# A minibinder for ribosomal RNA large subunit methyltransferase H

The binder covers a surface of helices and loops on ribosomal RNA large subunit methyltransferase H from a Paracoccaceae bacterium. Aliphatic and aromatic side chains share this surface with polar and charged ones.

Target sequence: MHIHICAVGRMKRGPTLDLCADYQQRFNRNGRLLGFKTINLIEIETKTKSDQEMEAQSLERLIPKGTTLIGLDEFGEQLNSTEFAHLLKDMREQNKSDLGFVIGGADGLSPKFKSSCTKLISFGRMVWPHMLVRVMLSEQLYRASTILLKSPYHRV

Starting binder, 64 residues: SKEEDYAKYLENRPFYERVYDLLAENGISEELKEEFRQAMEEKSASKALSVLAKMLKEWEALQQ

Predicted structure:
Amino acid sequence: MHIHICAVGRMKRGPTLDLCADYQQRFNRNGRLLGFKTINLIEIETKTKSDQEMEAQSLERLIPKGTTLIGLDEFGEQLNSTEFAHLLKDMREQNKSDLGFVIGGADGLSPKFKSSCTKLISFGRMVWPHMLVRVMLSEQLYRASTILLKSPYHRV
Amino acid sequence: SKEEDYAKYLENRPFYERVYDLLAENGISEELKEEFRQAMEEKSASKALSVLAKMLKEWEALQQ
Repeated sequence: MHIHICAVGRMKRGPTLDLCADYQQRFNRNGRLLGFKTINLIEIETKTKSDQEMEAQSLERLIPKGTTLIGLDEFGEQLNSTEFAHLLKDMREQNKSDLGFVIGGADGLSPKFKSSCTKLISFGRMVWPHMLVRVMLSEQLYRASTILLKSPYHRV
Repeated sequence: SKEEDYAKYLENRPFYERVYDLLAENGISEELKEEFRQAMEEKSASKALSVLAKMLKEWEALQQ
């Protein structure tokens, strides 16, 4: 199963980009044992006068057709790390070819785009900086892979 | 609830510390560093994440 991280905005060089890259590399190593392909990063550039609908259209052009979409949204379902790991396992067991996690721009995901998502999840009822959301998602993906392999990283 | 916040803290403490360590090397104010230490002493996931978000915003402002 291919996993896509789909985001509005490009990360600048710095500590948050380094963290994302490291967690994604750790996930990719474990994912080979779990039936997951290397994480594909889909980023769109923010343009002057861009809005949610333009951002959604840009992402839709780059996301492979038939991708199962999980949107990150403040009002989405809050999952613990075990529940998130089971979400990944269930998608793999359903023979999904492509699973995409979608992170909107400063104004979030458009209502139309959210309606096309199979699920909306949340890292909390706060509006997080989108760079922190990307770090948290990358870490949670790695943590999920360790849970599915029963590796010692995850401690309850 | 407070129990959920504490459980989340225990699960994610290494992650919070790692994010802090990388950001703290990048010109973050001593005030925010102290706020993070207090959040970790309180063992609060929500407070730790809130301080990390402030540190990230401060770091982004330094990158102008």

The binder's first helix lies against target residues including P15, L19, Y23 and V135, while its third helix meets residues including W128, P129 and L132. All structures and binding effects here are computed, not measured.

Each candidate makes one or more replacements in the binder and is compared with the baseline, the best design so far.

## 1. F15Q/L49I

Binder F15 rests against target Y23, V135, M136 and E139, and binder L49 against target W128. How do glutamine and isoleucine fare in their places?

Result: Predicted binding is reduced, and the baseline stays. The candidate has no reliable modelled pose. Losing the aromatic ring may cost packing, but the two replacements cannot be judged separately.

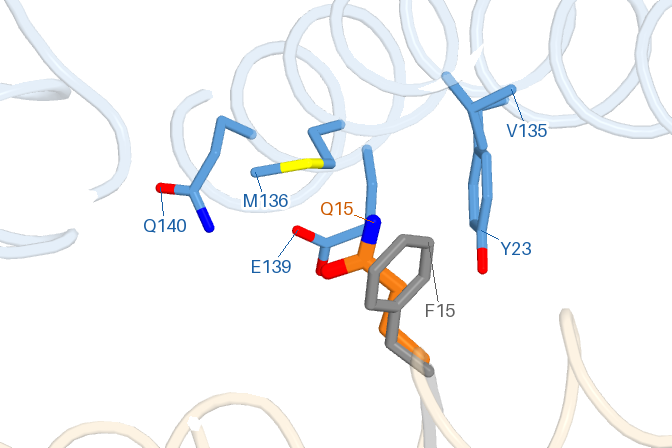
Binder F15Q beside target Y23, V135, M136 and E139, with the old side chain gray, the new one orange and target residues blue. The close-ups each come from a single predicted structure, whose polar contacts are dashed; the text goes by what most predictions agree on, which may be fewer bonds.

## 2. E11R/R18M

Binder E11 hydrogen-bonds to target S81, has a backbone hydrogen bond with R143 and touches H154. Binder R18 lies on target L19 and Y23 and forms a salt bridge with D22, near the like-charged R26. What follows from replacing both?

Result: The candidate comes out behind in the prediction and is dropped. Its placement is uncertain. Reversing one charge, removing the salt bridge, or both could be responsible.

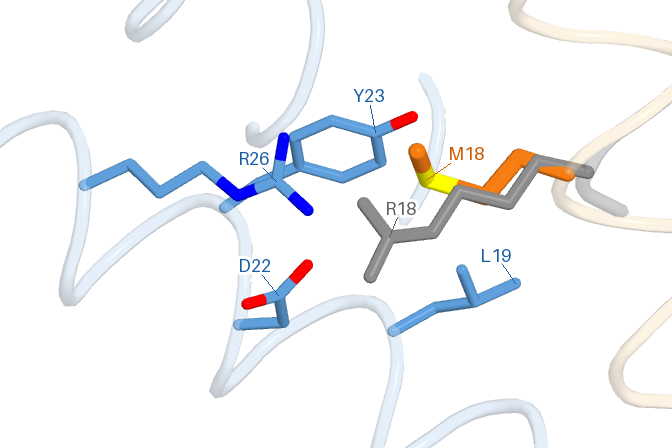
Binder R18M with target L19, D22, Y23 and R26.

## 3. S46L/S50I

Binder S46 has no consistent target contact, and S50 only grazes target M126 and W128. What do larger, nonpolar side chains do here?

Result: The pair is predicted to stabilize the complex and enters the baseline. Binder L46 and I50 both meet target W128, I50 also lies against M126, and binder L49 gains contact with target M136. Covering this hydrophobic patch probably helps, though this candidate does not reveal each replacement's share.

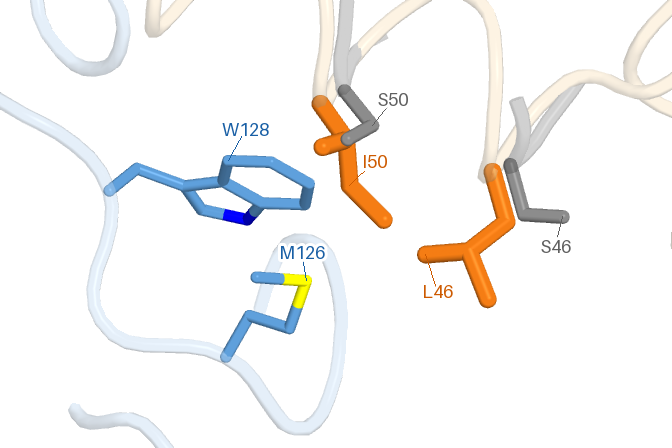
Binder S46L/S50I with target M126 and W128.

## 4. L49Q

Binder L49 now sits against target W128 and M136. How does glutamine, similar in size but polar, compare?

Result: Predicted binding is sharply reduced, so leucine stays. No dependable pose emerges. A polar amide is probably costly to bury among these nonpolar side chains.

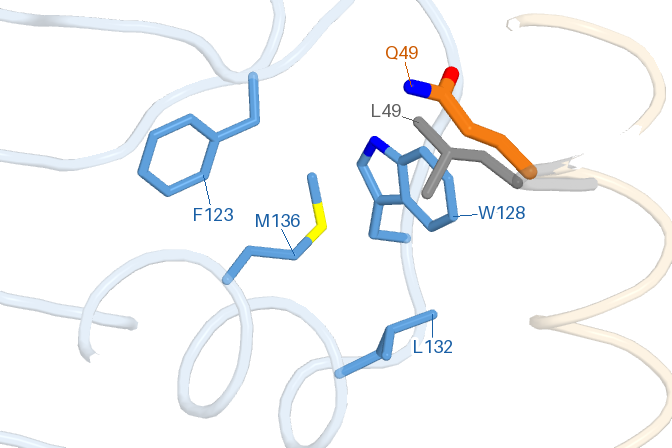
Binder L49Q with target F123, W128, L132 and M136.

## 5. L10V

Binder L10 only brushes target V156. What happens when it is shortened to valine?

Result: Predicted binding is essentially unchanged, and the baseline keeps leucine. Valine makes the same faint contact, which suggests that little packing is at stake.

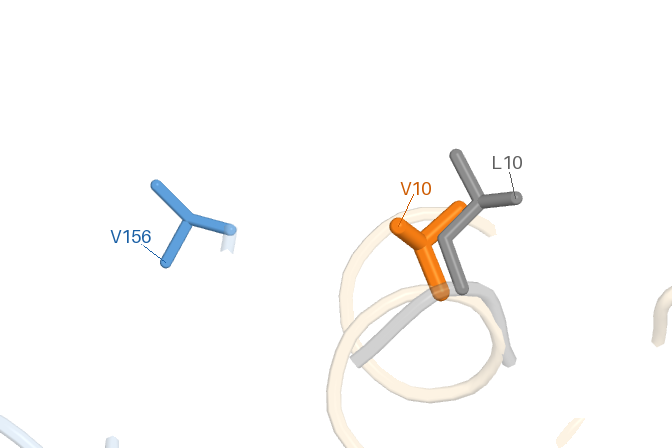
Binder L10V with target V156.

## 6. L49F

Binder L49 offers target W128 and M136 an aliphatic side chain. What is the effect of an aromatic one?

Result: The candidate comes out far behind in the prediction and is set aside. It cannot be placed with confidence. Since phenylalanine is also hydrophobic, its bulk or flat shape is the likely difficulty.

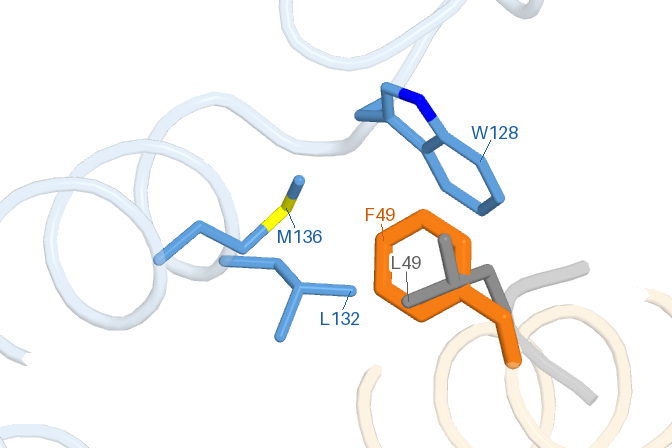
Binder L49F with target W128, L132 and M136.

## 7. N26Y

Binder N26, on the first helix, hardly reaches target P15. How does tyrosine fare there?

Result: Predicted binding is improved, and N26Y is carried forward. The tyrosine settles against target P15. Aromatic rings often pair well with proline, which plausibly explains the gain.

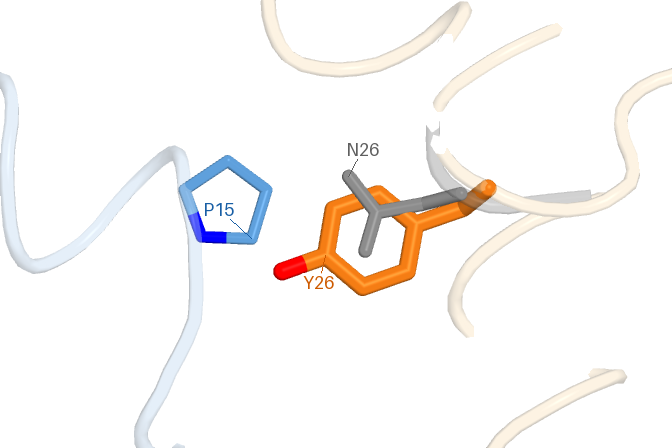
Binder N26Y with target P15.

## 8. L10F/I50S

In this baseline, binder L10 has no lasting target contact, while I50 covers target M126 and W128. What comes of enlarging the first and returning the second to serine?

Result: The pair is predicted to destabilize the complex greatly and is not kept. Binder F10 skims target R155 and V156, binder S50 scarcely reaches target M126 and W128, and binder K57 loses contact with target P129. Lost packing is a plausible cause, but this candidate alone cannot apportion the effect.

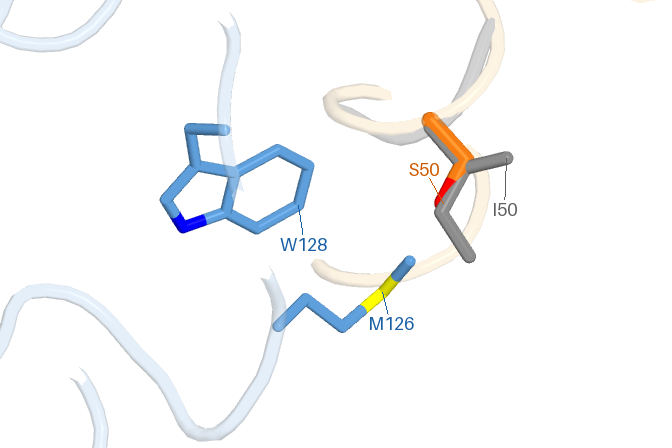
Binder I50S with target M126 and W128.

## 9. L10R

Binder L10 still has no regular partner on the target. Does a long, positively charged side chain change anything?

Result: The candidate is about level in the prediction, and the baseline stands. Arginine finds no steady contact either, so the position probably lies outside the working interface.

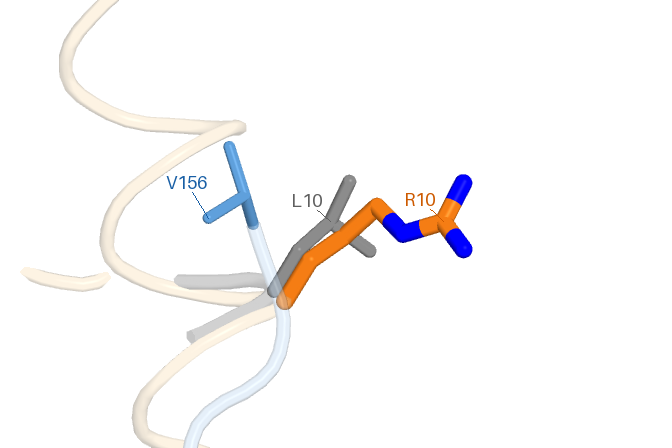
Binder L10R with target V156.

## 10. V19S

Binder V19 leans on target L19. What does a small, polar serine do in its place?

Result: Predicted binding is reduced, and valine is retained. Serine makes only glancing contact with target L19, and binder R18 loses a hydrogen bond that it makes to target Y23 in the baseline. Valine may both cover the leucine and help position the neighbouring arginine.

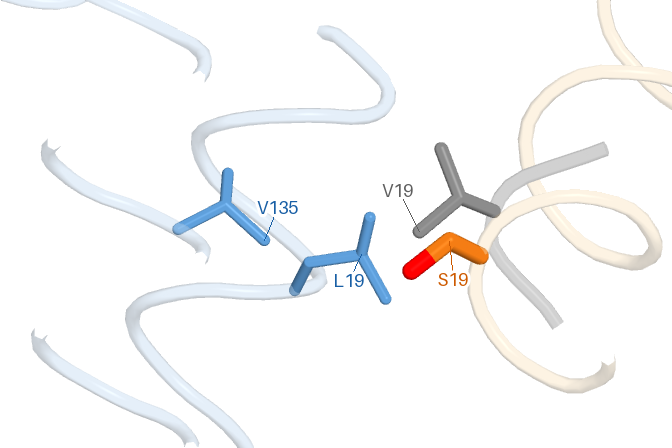
Binder V19S with target L19 and V135.

## 11. L49Y

Binder L49 contacts target W128 and M136. How does tyrosine, with its ring and hydroxyl, compare?

Result: This replacement is predicted to destabilize the complex severely and is discarded. The modelled pose is unreliable. Taken with glutamine and phenylalanine, it suggests a site that needs both nonpolar character and roughly leucine's shape.

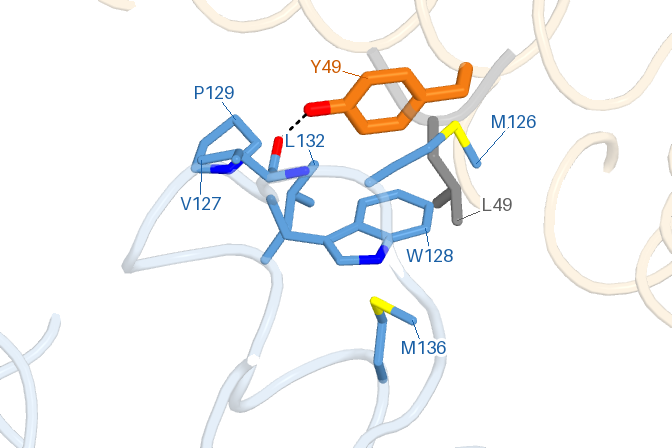
Binder L49Y with target M126, W128, L132 and M136.

## 12. F15Y

Binder F15 nestles among target Y23, V135, M136 and E139. What difference does one added hydroxyl make?

Result: The candidate falls far behind in the prediction, so phenylalanine remains. There is no trustworthy pose to inspect. The hydroxyl may crowd the site or become buried without a suitable hydrogen-bond partner.

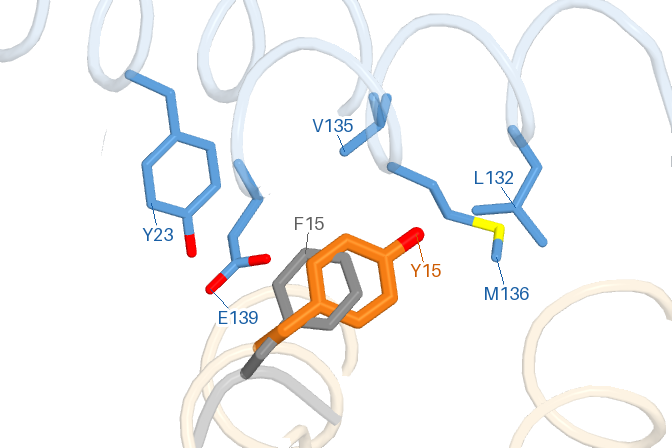
Binder F15Y with target Y23, L132, V135, M136 and E139.

## 13. R18W

Binder R18 pairs with target D22, lies along L19 and Y23, and hydrogen-bonds to Y23, with the target's positive R26 nearby. How does uncharged tryptophan fare?

Result: Predicted binding is greatly reduced, and arginine stays. The binder finds no convincing placement. Losing the salt bridge and adding a rigid ring probably outweigh any relief from charge repulsion.

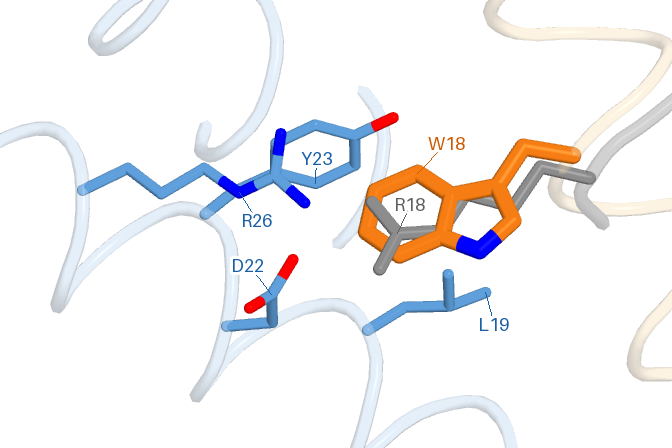
Binder R18W with target L19, D22, Y23 and R26.

## 14. I50S

Binder I50 lies over target M126 and W128. What happens when serine returns with no other replacement?

Result: The candidate comes out behind in the prediction, and isoleucine is kept. Serine hardly reaches either target residue, and binder K57 again loses target P129. This isolates a contribution from I50, probably hydrophobic packing. The larger drop in candidate 8 suggests that L10F adds a cost there, which its contacts do not explain.

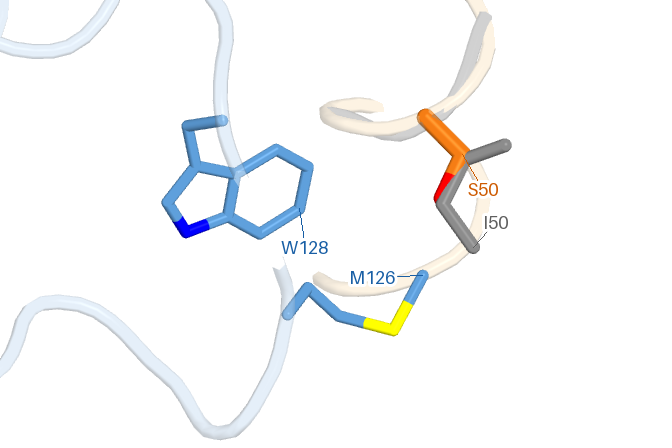
Binder I50S beside target M126 and W128.

## 15. R18K/A53M

Binder R18 bridges to target D22 and contacts L19 and Y23, while binder A53 sits against target W128 and P129. What is the effect of lysine and methionine together?

Result: They are predicted to destabilize the complex strongly, and neither is adopted. The pose is too uncertain to show new contacts. Lysine keeps the charge but lacks arginine's hydrogen-bonding geometry, and methionine may crowd the target loop; either could matter.

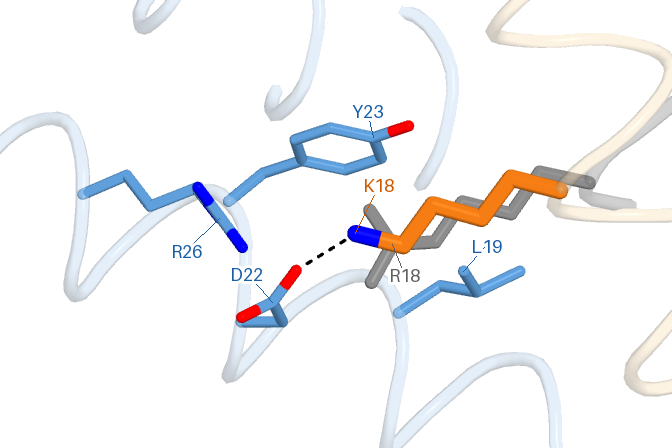
Binder R18K with target L19, D22, Y23 and R26.

## 16. E11L/F15K

Binder E11 engages target S81, R143 and H154, and binder F15 meets target Y23, V135, M136 and E139. What if the first becomes nonpolar and the second charged?

Result: Predicted binding is much reduced, leaving the baseline in place. No clear pose is found. Leucine's side chain cannot hydrogen-bond to target S81, and lysine would bring charge into a largely nonpolar site, so both are plausible causes.

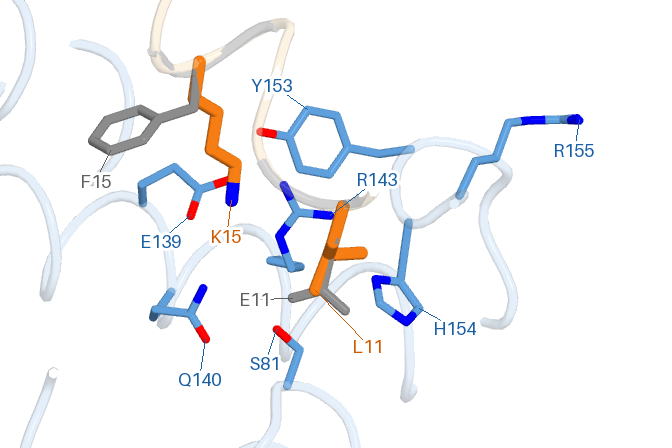
Binder E11L/F15K, laid onto the earlier design's pose, with target S81, E139, Q140, R143 and H154.

## 17. L22K

Binder L22 rests on target L19. How does lysine, longer and positively charged, compare?

Result: The candidate comes out far ahead in the prediction and becomes the baseline. Binder K22 lies along target P15, D18 and L19 and forms a salt bridge with D18. Binder Y26 gains contact with target G14 and a hydrogen bond to D18, while binder L49 loses target M136. Lysine probably suits this spot because its carbon chain preserves packing while its tip reaches a complementary charge.

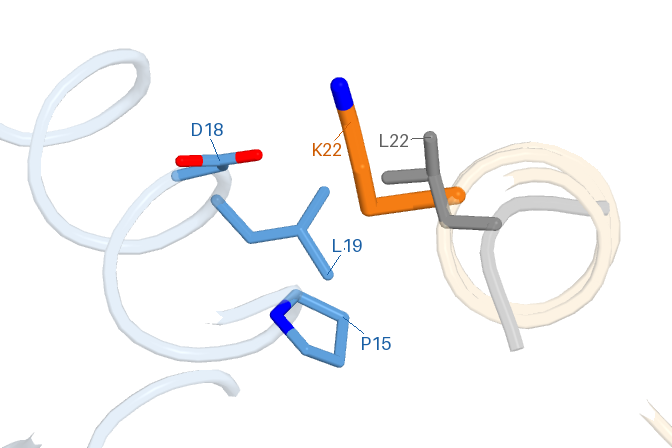
Binder L22K with target P15, D18 and L19.

## The resulting design

Candidate 17 is the best overall. It carries L22K/N26Y/S46L/S50I, and its predicted binding is greatly improved over the start, with a confidently modelled interface.

Final sequence: SKEEDYAKYLENRPFYERVYDKLAEYGISEELKEEFRQAMEEKSALKALIVLAKMLKEWEALQQ

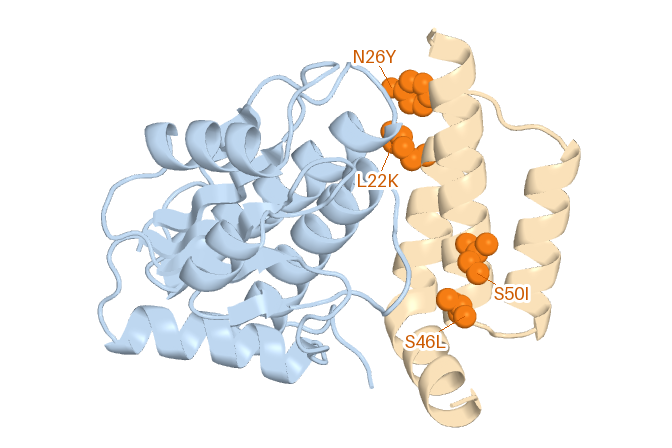
The whole final complex, with the target pale blue, the binder pale orange and side chains that differ from the start as orange spheres.

## What this target wants from a binder

The predictions favor closely fitted nonpolar side chains: binder F15 against target Y23, V135 and M136, binder L49 against target W128, and binder V19 against target L19. They also favor isoleucine over serine at binder position 50, covering target M126 and W128. Binder L46 and A53 meet the same loop, although neither is tested alone.

Along the first helix, the predictions favor long, positive side chains that both pack and pair with acids: binder R18 with target D22, and binder K22 with target D18. Tyrosine at binder position 26 adds a ring against target P15 and a hydrogen bond to D18. Binder E11 hydrogen-bonds to target S81 and seems worth keeping, though that evidence comes only from paired replacements.

The binder changes to avoid, by these predictions, are glutamine or aromatic rings at 49, even an added hydroxyl at 15, tryptophan at 18, and serine at 19 or 50. Position 10 accepts valine or arginine, but neither brings a predicted gain.